# Fitting a nanobody to a strand and helix of SUMO

How can one binder satisfy an exposed β-strand edge, a partly hydrophobic groove and a rim of charged and polar side chains? That is the problem posed by this site on a small ubiquitin-related modifier (SUMO) from Brassicaceae.

Target sequence: MVSSSTTISVSCAPKKSRSRTPQKKITVKVKTQQGGEEDVYKIGYGTHMSRLMEAYCNNRNLEEGTVRFIFGKKQLKPRSTPAQLRMEEGDVIDIVTDQDGA

Starting nanobody: QLQLQESGPGLVKPSETLSLTCTVSGGSVSDKYTIWGWIRQPPGKGLEWIGHIYNGDIITWNPSLENRVTISVDTSKNQFSLKLSSVTAADTAVYYCARGEASGGYFDHRGQGTLVTVSS

The predicted pose of the binder on its target:
């Protein structure tokens, strides 16, 4: 993409600032608190957690407002990234799906 | 229109890695609100979900296969791939690549399927 597309990368934009964290992917697990069910996702280290939340809810046919995502005893914020949360390969996100706070 | 074609070896030895590629035409593996994935049907059994790519960049897979599944995408070739490591005879199946709508988590198109036999 880079060579023949010099017009796309032309001088102007991409070399100047890297507003994002390094481009790597990690595996995270999403589990219910009662155990049993476990989903696994590979996501970019700079991907907003709202993307994972959306993927999980769509995959499970759930409304996003009925599910809370917990990492490290804190509810995940939609704009957080694995980089900001200092996530590592295989980290676990816990799900609260009893709709009390949904 | 949309065509999905599986390719890869039909015979794999136990303990080795099963590797398949799906070539997509008439659509893009980067499409939003789309899943691209893999399912299989062992002989005499129902369909089993292996995993999929959500919305072009998020990958998820069947946790019962957790440590053995790698799914990847090559947008430049409009392909996505499956690697299933450490295979046994239980992994003998017809493998399909498939496309679906992201919501609902089901596939609405699939390839013709390719039989992969795991045999010593």
């Amino acid at each position: 993409m880079v060579s023949s597309s010099t017009t796309i990368s032309v001088s102007c934009a991409p070399k100047k600032s890297r507003s994002r964290t390094p481009q790597k992917k990690i595996t995270v697990k999403v589990k219910t608190q009662q155990g049993g069910e476990e989903d696994v996702y590979k996501i970019g280290y700079g991907t907003h957690m709202s993307r994972l939340m959306e993927a999980y809810c769509n995959n499970r046919n759930l409304e996003e407002g009925t599910v809370r995502f917990i990492f490290g005893k804190k509810q995940l914020k939609p704009r957080s990234t694995p980089a900001q949360l200092r996530m590592e390969e295989g980290d676990v996100i816990d799900i609260v799906t009893d709709q009390d706070g949904a | 229109q949309l065509q999905l074609q599986e390719s890869g070896p039909g015979l794999v030895k136990p303990s080795e890695t099963l590797s398949l590629t799906c070539t997509v035409s008439g659509g893009s593996v980067s499409d939003k609100y789309t899943i691209w994935g893999w399912i299989r049907q062992p002989p005499g059994k129902g369909l089993e979900w292996i995993g999929h790519i959500y919305n072009g960049d998020i990958i998820t897979w069947n946790p019962s296969l957790e440590n053995r599944v790698t799914i990847s995408v090559d947008t430049s070739k409009n392909q996505f791939s499956l690697k299933l490591s450490s295979v046994t005879a239980a992994d003998t199946a017809v493998y399909y690549c498939a496309r679906g709508e992201a919501s609902g988590g089901y596939f609405d198109h699939r390839g013709q399927g390719t039989l992969v036999t795991v045999s010593s």

All structures and outcomes here are computed predictions, and experiments might show something different. Residues are numbered sequentially along each chain, without an antibody numbering scheme.

In the starting design, the binder's CDR2 pairs with the target strand at Val40 and Lys42 and reaches the target helix at Arg51 and Ala55. Each candidate is made from, and compared with, the best design so far.

## Candidate 1: W61Y

What happens when tyrosine replaces the larger tryptophan in CDR2?

Result: Predicted affinity falls sharply. Binder Trp61 lies against target Thr27, Val40, Tyr41 and Lys42, and shares a backbone hydrogen bond with Val40. The variant cannot be placed reliably, so it is only an inference that a single ring covers too little of this strand. Trp61 stays.

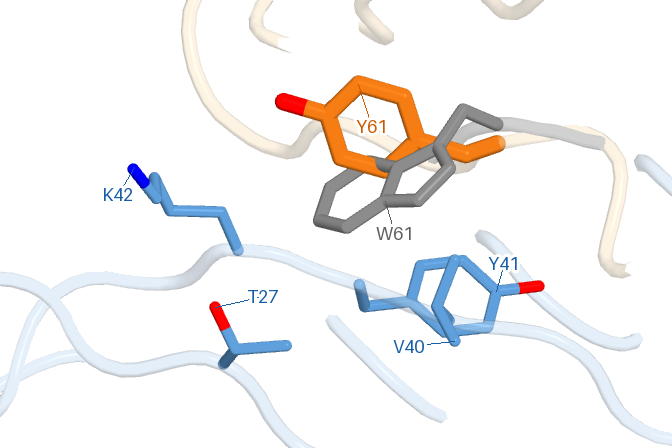
W61Y laid onto the earlier pose near target Thr27, Val40, Tyr41 and Lys42, with the old side chain gray, the new one orange and target residues blue. In every panel, a dashed line is a polar contact in that particular model; the discussion ignores those that don't recur across predictions.

## Candidate 2: I58Y and I59W

How do two aromatic residues compare with two CDR2 isoleucines?

Result: The pair scores far below the start and is dropped. Binder Ile58 sits among target Tyr41, Ile43, Arg51 and Ala55, while binder Ile59 pairs with the backbone of target Lys42. No dependable pose emerges. Tyrosine may crowd the groove, but neither mutation is isolated.

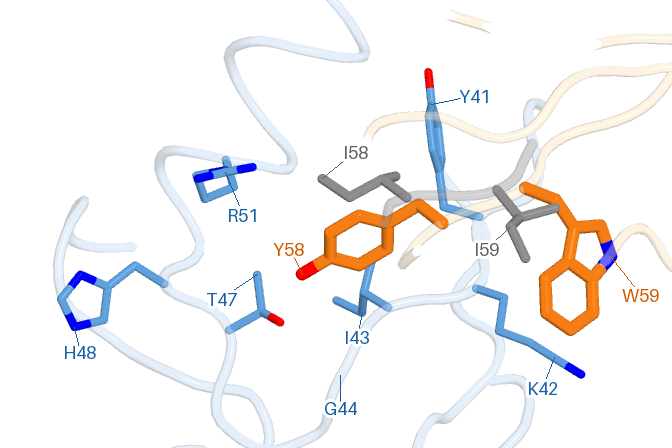
I58Y and I59W laid onto the earlier pose, near target Tyr41, Lys42, Ile43 and Arg51.

## Candidate 3: I59Y

What does tyrosine do at CDR2 position 59?

Result: Predicted affinity rises, and I59Y is carried forward. Binder Tyr59 keeps the backbone hydrogen bond to target Lys42 and adds packing against it, plausibly because a flat ring suits the lysine's hydrocarbon stem.

The pose also shifts, so the gain may not be purely local. Binder His52 gains a hydrogen bond to target Asn59, while binder Tyr54 and Ile58 lose packing on target Glu54 and Ala55, respectively.

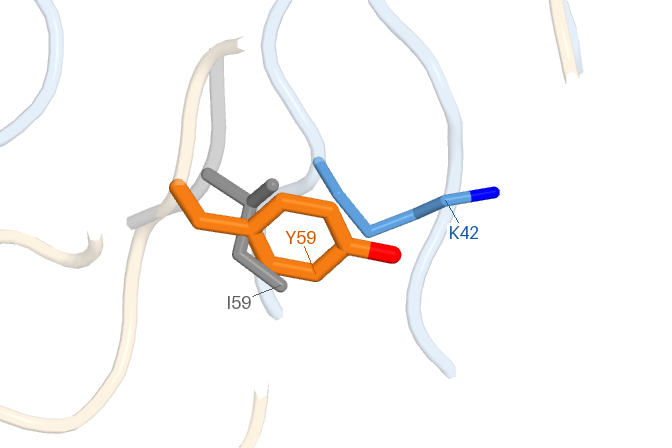
I59Y beside target Lys42.

## Candidate 4: Y59V

How does small, branched valine compare with that tyrosine?

Result: Valine scores below tyrosine, which stays. The backbone bond to target Lys42 survives, but the packing on it goes, suggesting that valine is too short. In a shifted pose, binder Ile58 regains target Ala55, and binder Asp57 loses a backbone hydrogen bond to target Lys25.

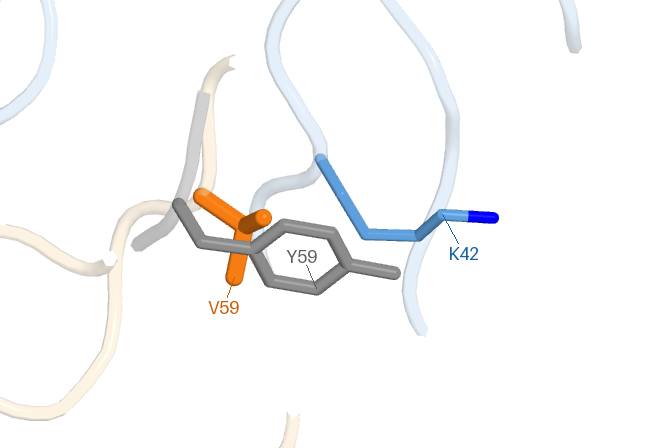
Y59V beside target Lys42.

## Candidate 5: Y59D

What if binder position 59 carries a negative charge?

Result: Predicted affinity falls steeply, and Tyr59 is retained. Aspartate might seem a natural partner for target Lys42, yet the variant has no reliable placement. It offers little surface to replace the ring's packing, is costly to strip of water and is a poor strand former, any of which could contribute.

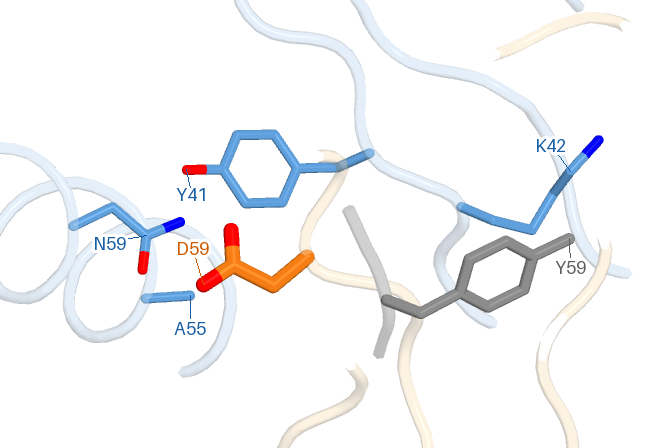
Y59D laid onto the earlier pose, with target Tyr41, Lys42, Ala55 and Asn59.

## Candidate 6: D57S and Y59W

What comes of removing a charge and enlarging a ring in CDR2?

Result: This candidate scores far below the best design so far and is set aside. Binder Asp57 has a salt bridge to target Arg51 that serine cannot make, and tryptophan may fit target Lys42 less well than tyrosine. With an uncertain pose and two mutations, the cause stays open.

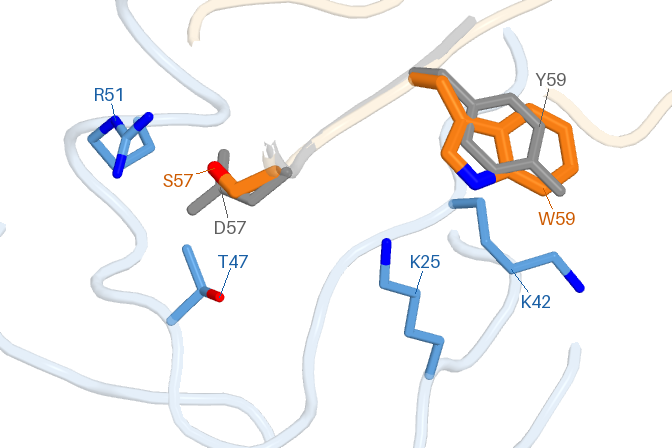
D57S and Y59W laid onto the earlier pose, with target Lys25, Lys42, Thr47 and Arg51.

## Candidate 7: Y59A

What happens when binder side chain 59 is trimmed to a methyl group?

Result: Predicted affinity falls, so tyrosine remains. Like valine, alanine keeps the backbone bond to target Lys42 without packing on it, and binder Asp57 loses its bond to target Lys25. Binder Tyr54 and Ile58 recover contacts with target Glu54 and Ala55, apparently too little to compensate.

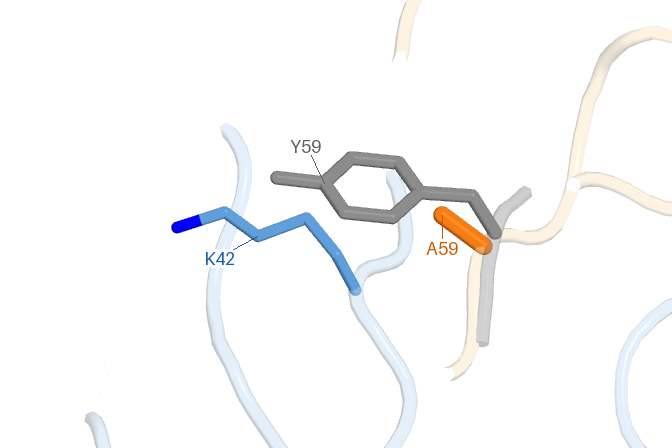
Y59A beside target Lys42.

## Candidate 8: Y59D and G105L

How does aspartate in CDR2 fare alongside a new leucine in CDR3?

Result: The combination scores far below the best design so far and is discarded. It removes the ring that rests on target Lys42 and replaces binder Gly105, which has no consistent target contact. No trustworthy pose results. Y59D alone behaves similarly, so the leucine's own effect is unknown.

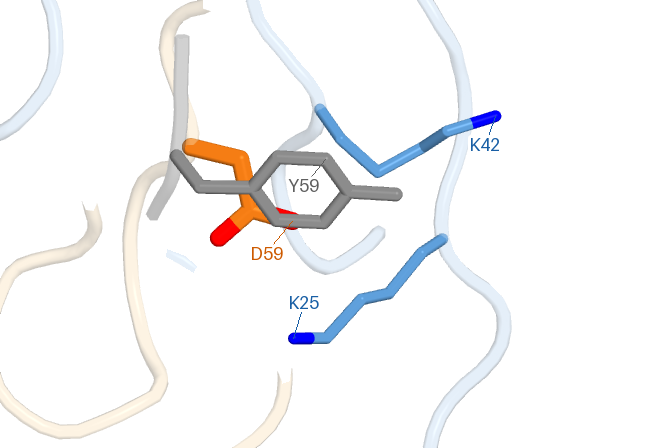
Y59D laid onto the earlier pose, with target Lys25 and Lys42.

## Candidate 9: Y54N and N55S

What do smaller polar residues do at these adjacent CDR2 positions?

Result: Predicted affinity rises, and both mutations join I59Y. Binder Asn54 packs against target Ala55 as tyrosine did, but hydrogen bonds to target Asn59 in place of Asn58. Binder Ser55 forms a hydrogen bond with target Arg51, which the old asparagine only grazed, and binder Asp57 gains one to target Thr47. Short polar groups may fit this helix more closely, though the credit belongs to the pair.

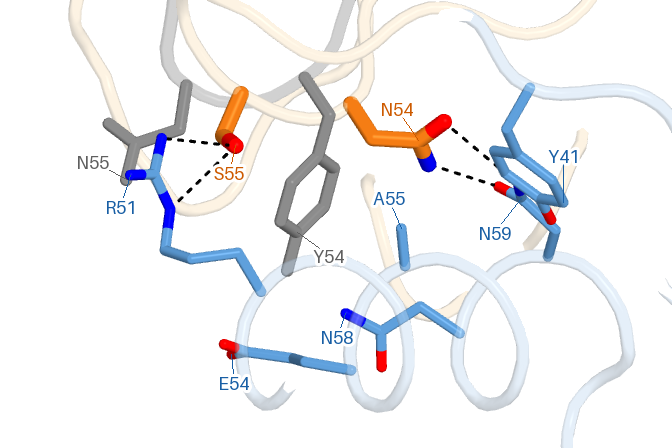
Y54N and N55S near target Arg51, Ala55, Asn58 and Asn59.

## Candidate 10: D57T and I58F

How does CDR2 respond to threonine and phenylalanine here?

Result: There is a large fall in predicted affinity, and neither mutation is kept. Binder Asp57 bonds to target Thr47 and Arg51, while binder Ile58 nestles against target Tyr41, Ile43 and Arg51. The variant's pose is unresolved. Lost charge, excess bulk in the groove or both could be responsible.

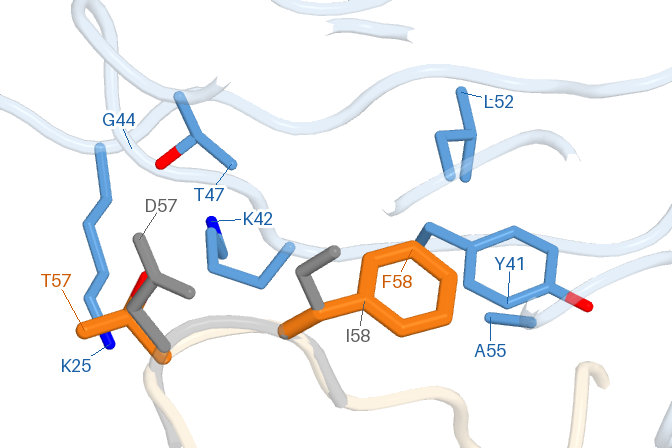
D57T and I58F laid onto the earlier pose, near target Tyr41, Thr47, Leu52 and Ala55.

## Candidate 11: Y59I

What if binder position 59 returns to isoleucine in the revised CDR2?

Result: Isoleucine scores far below tyrosine, which stays. It keeps both the backbone bond and the packing with target Lys42, so local contacts do not explain the gap. Binder Asn54, Ser55 and Asp57 lose their hydrogen bonds to target Asn59, Arg51 and Thr47, respectively, suggesting that tyrosine helps position the loop.

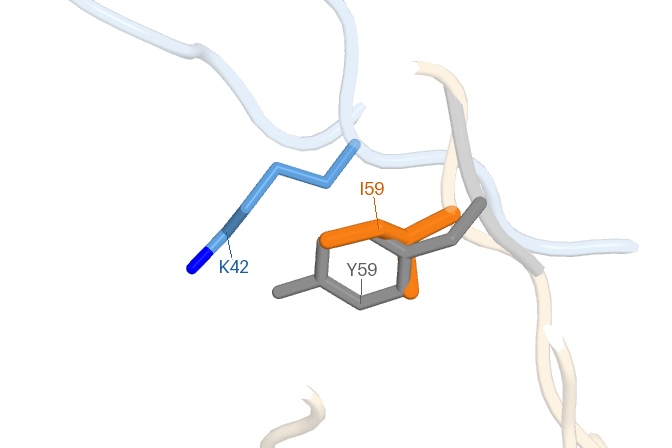
Y59I beside target Lys42.

## Candidate 12: Y59Q

How does flexible, polar glutamine fare at the same position?

Result: Predicted affinity falls a long way, and the mutation is dropped. Glutamine also preserves the backbone bond and packing with target Lys42, yet binder Ser55 and Asp57 lose hydrogen bonds to target Arg51 and Thr47. Simply touching the lysine seems insufficient.

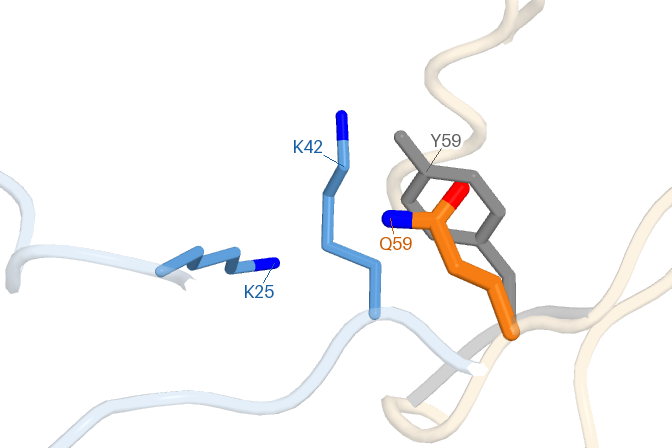
Y59Q with target Lys25 and Lys42.

## Candidate 13: T60Q and W61Y

What follows from lengthening one CDR2 side chain and shrinking the next?

Result: The variant scores far below the best design so far and is not kept. Binder Thr60 hydrogen bonds to the backbone of target Val40 and touches target Tyr41, beside the patch covered by binder Trp61. Both fits may suffer, but there is no reliable pose to inspect. W61Y was already costly alone, leaving the role of T60Q unclear.

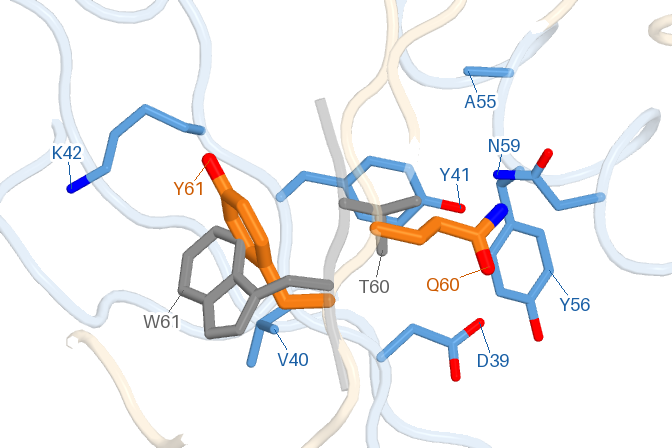
T60Q and W61Y laid onto the earlier pose, near target Asp39, Val40, Tyr41 and Lys42.

## Candidate 14: S103K

What does a long, charged lysine do in place of a CDR3 serine?

Result: It scores above the best design so far and is carried forward. Binder Ser103 only brushes target Asn58 and Asn61, whereas Lys103 lies against both and hydrogen bonds to the backbone of target Leu62. Binder Gly104 also gains a backbone-to-backbone bond with target Asn58. Lysine's reach probably matters, and its amino group suits the free carbonyls typical of a helix end.

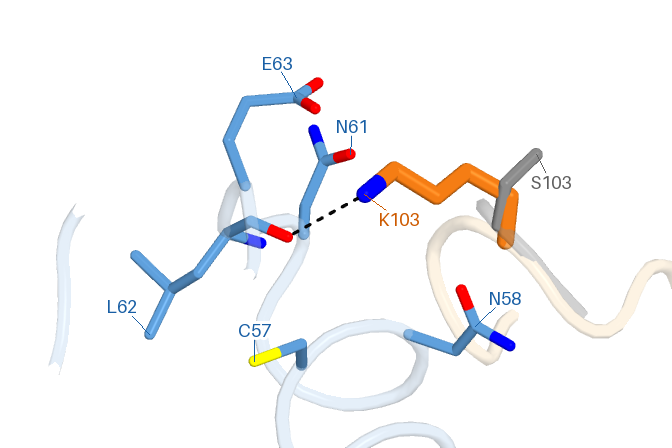
S103K near target Asn58, Asn61 and Leu62.

## Candidate 15: N54R

How does a long, charged arginine fare at CDR2 position 54?

Result: Predicted affinity falls heavily, so binder Asn54 stays. Arginine still touches target Ala55 but lacks the hydrogen bond to target Asn59. The pose shifts, perhaps to accommodate its length or its charge near target Arg51. Binder Ile58 trades target Arg51 for Leu52, binder Asp57 stops packing against target Thr47, and binder Lys103 loses its bond to target Leu62.

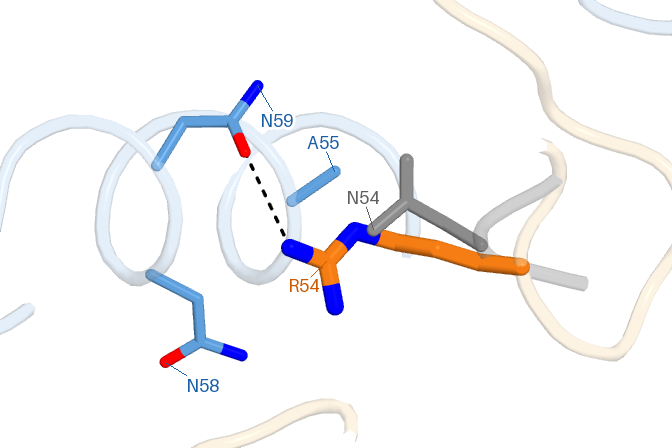
N54R with target Ala55, Asn58 and Asn59, the old binder laid onto the new pose.

## Candidate 16: W61Y

What does tyrosine do at binder position 61 now that CDR2 and CDR3 have changed?

Result: It again scores far below tryptophan, which is retained. Binder Tyr61 makes a backbone bond with target Val40 and packs against target Lys42, but gives up the packing on Thr27, Val40 and Tyr41.

As the pose moves, binder Tyr59 stops packing against target Lys42, and binder Thr60 switches its hydrogen bond from target Val40 to Asn59. New contacts from binder Ser55 and Pro63 apparently cannot replace the broad indole ring.

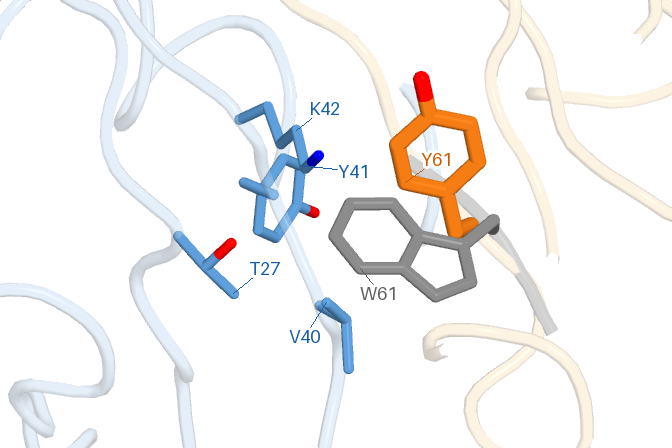
W61Y with target Thr27, Val40, Tyr41 and Lys42.

## Candidate 17: W61P

What if rigid proline takes the tryptophan's place?

Result: Predicted affinity falls sharply, and Trp61 stays. Proline touches target Val40 and Lys42 but misses Thr27 and Tyr41. Neighboring binder Thr60 loses its hold on target Val40 and Tyr41, despite gains elsewhere with target Lys25 and Leu52. Proline's small surface and constrained backbone probably both count.

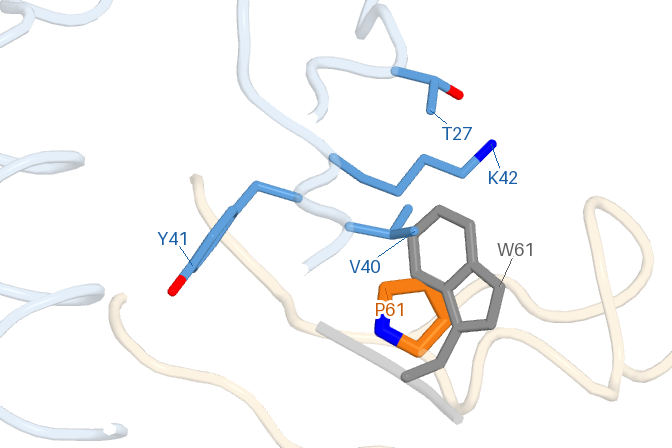
W61P with target Thr27, Val40, Tyr41 and Lys42.

## Candidate 18: H52N

How does asparagine compare with histidine in CDR2?

Result: Asparagine scores below histidine and is not adopted. Binder His52 hydrogen bonds to target Asn59, which the replacement hardly reaches. Both side chains can form hydrogen bonds, so the difference probably lies in length and geometry.

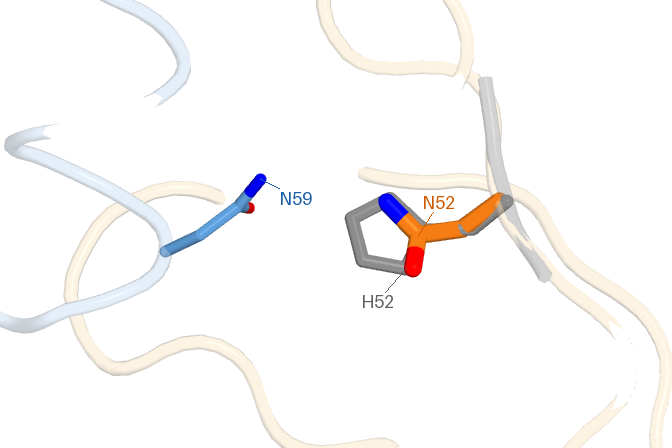
H52N beside target Asn59.

## Candidate 19: Y59I

How does isoleucine at binder position 59 fare with S103K present?

Result: Predicted affinity falls steeply, and tyrosine is kept. Isoleucine holds the backbone bond to target Lys42 but loses the packing, and binder Asp57 parts from target Thr47. Binder Ser55, Ile58 and Ala102 gain contacts with the target helix without making up the loss. Again, tyrosine's influence seems to extend along the loop.

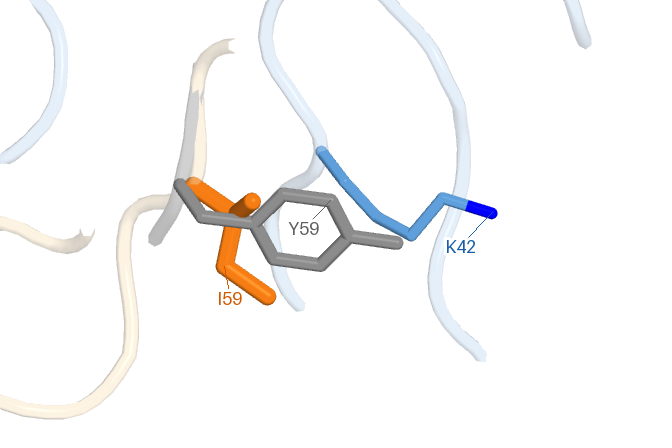
Y59I beside target Lys42.

## The resulting design

The best design overall is candidate 14, which carries Y54N, N55S, I59Y and S103K. It scores far above the start, and its interface is predicted with confidence.

Final sequence: QLQLQESGPGLVKPSETLSLTCTVSGGSVSDKYTIWGWIRQPPGKGLEWIGHINSGDIYTWNPSLENRVTISVDTSKNQFSLKLSSVTAADTAVYYCARGEAKGGYFDHRGQGTLVTVSS

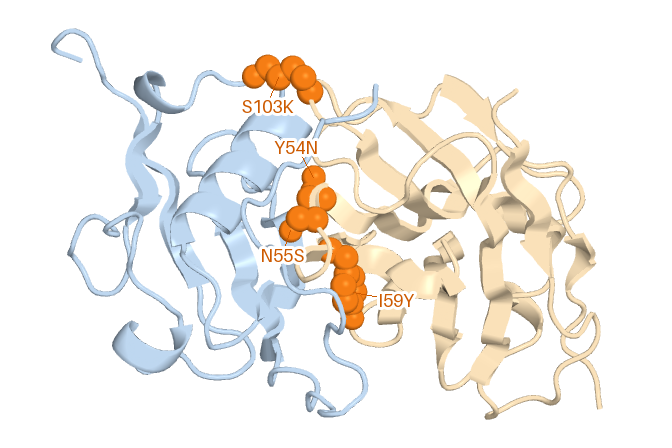
The final complex, with the target pale blue, the binder pale orange and side chains that differ from the start as orange spheres.

## What this target wants from a binder

Along the target strand, the predictions favor backbone pairing supported by particular aromatic side chains. Binder Tyr59 against target Lys42 outperforms the aliphatic, amide and acidic alternatives tried. Binder Trp61 spans target Thr27, Val40, Tyr41 and Lys42 as neither tyrosine nor proline does. Binder Ile58 fills the groove by target Tyr41 and Ile43, and binder Thr60 bonds to the backbone of target Val40.

Toward the helix, the predictions favor polar groups of suitable length: binder His52 and Asn54 for target Asn59, and binder Ser55 and Asp57 for target Arg51. In CDR3, a long side chain that donates hydrogen bonds, Lys103, reaches the backbone of target Leu62.

The predictions argue against aspartate at binder position 59, arginine at 54 and smaller side chains at 52 or 61. Removing the charge at 57, putting a ring at 58 or lengthening 60 also looks unfavorable, although those mutations appear only in pairs and their separate costs are unknown.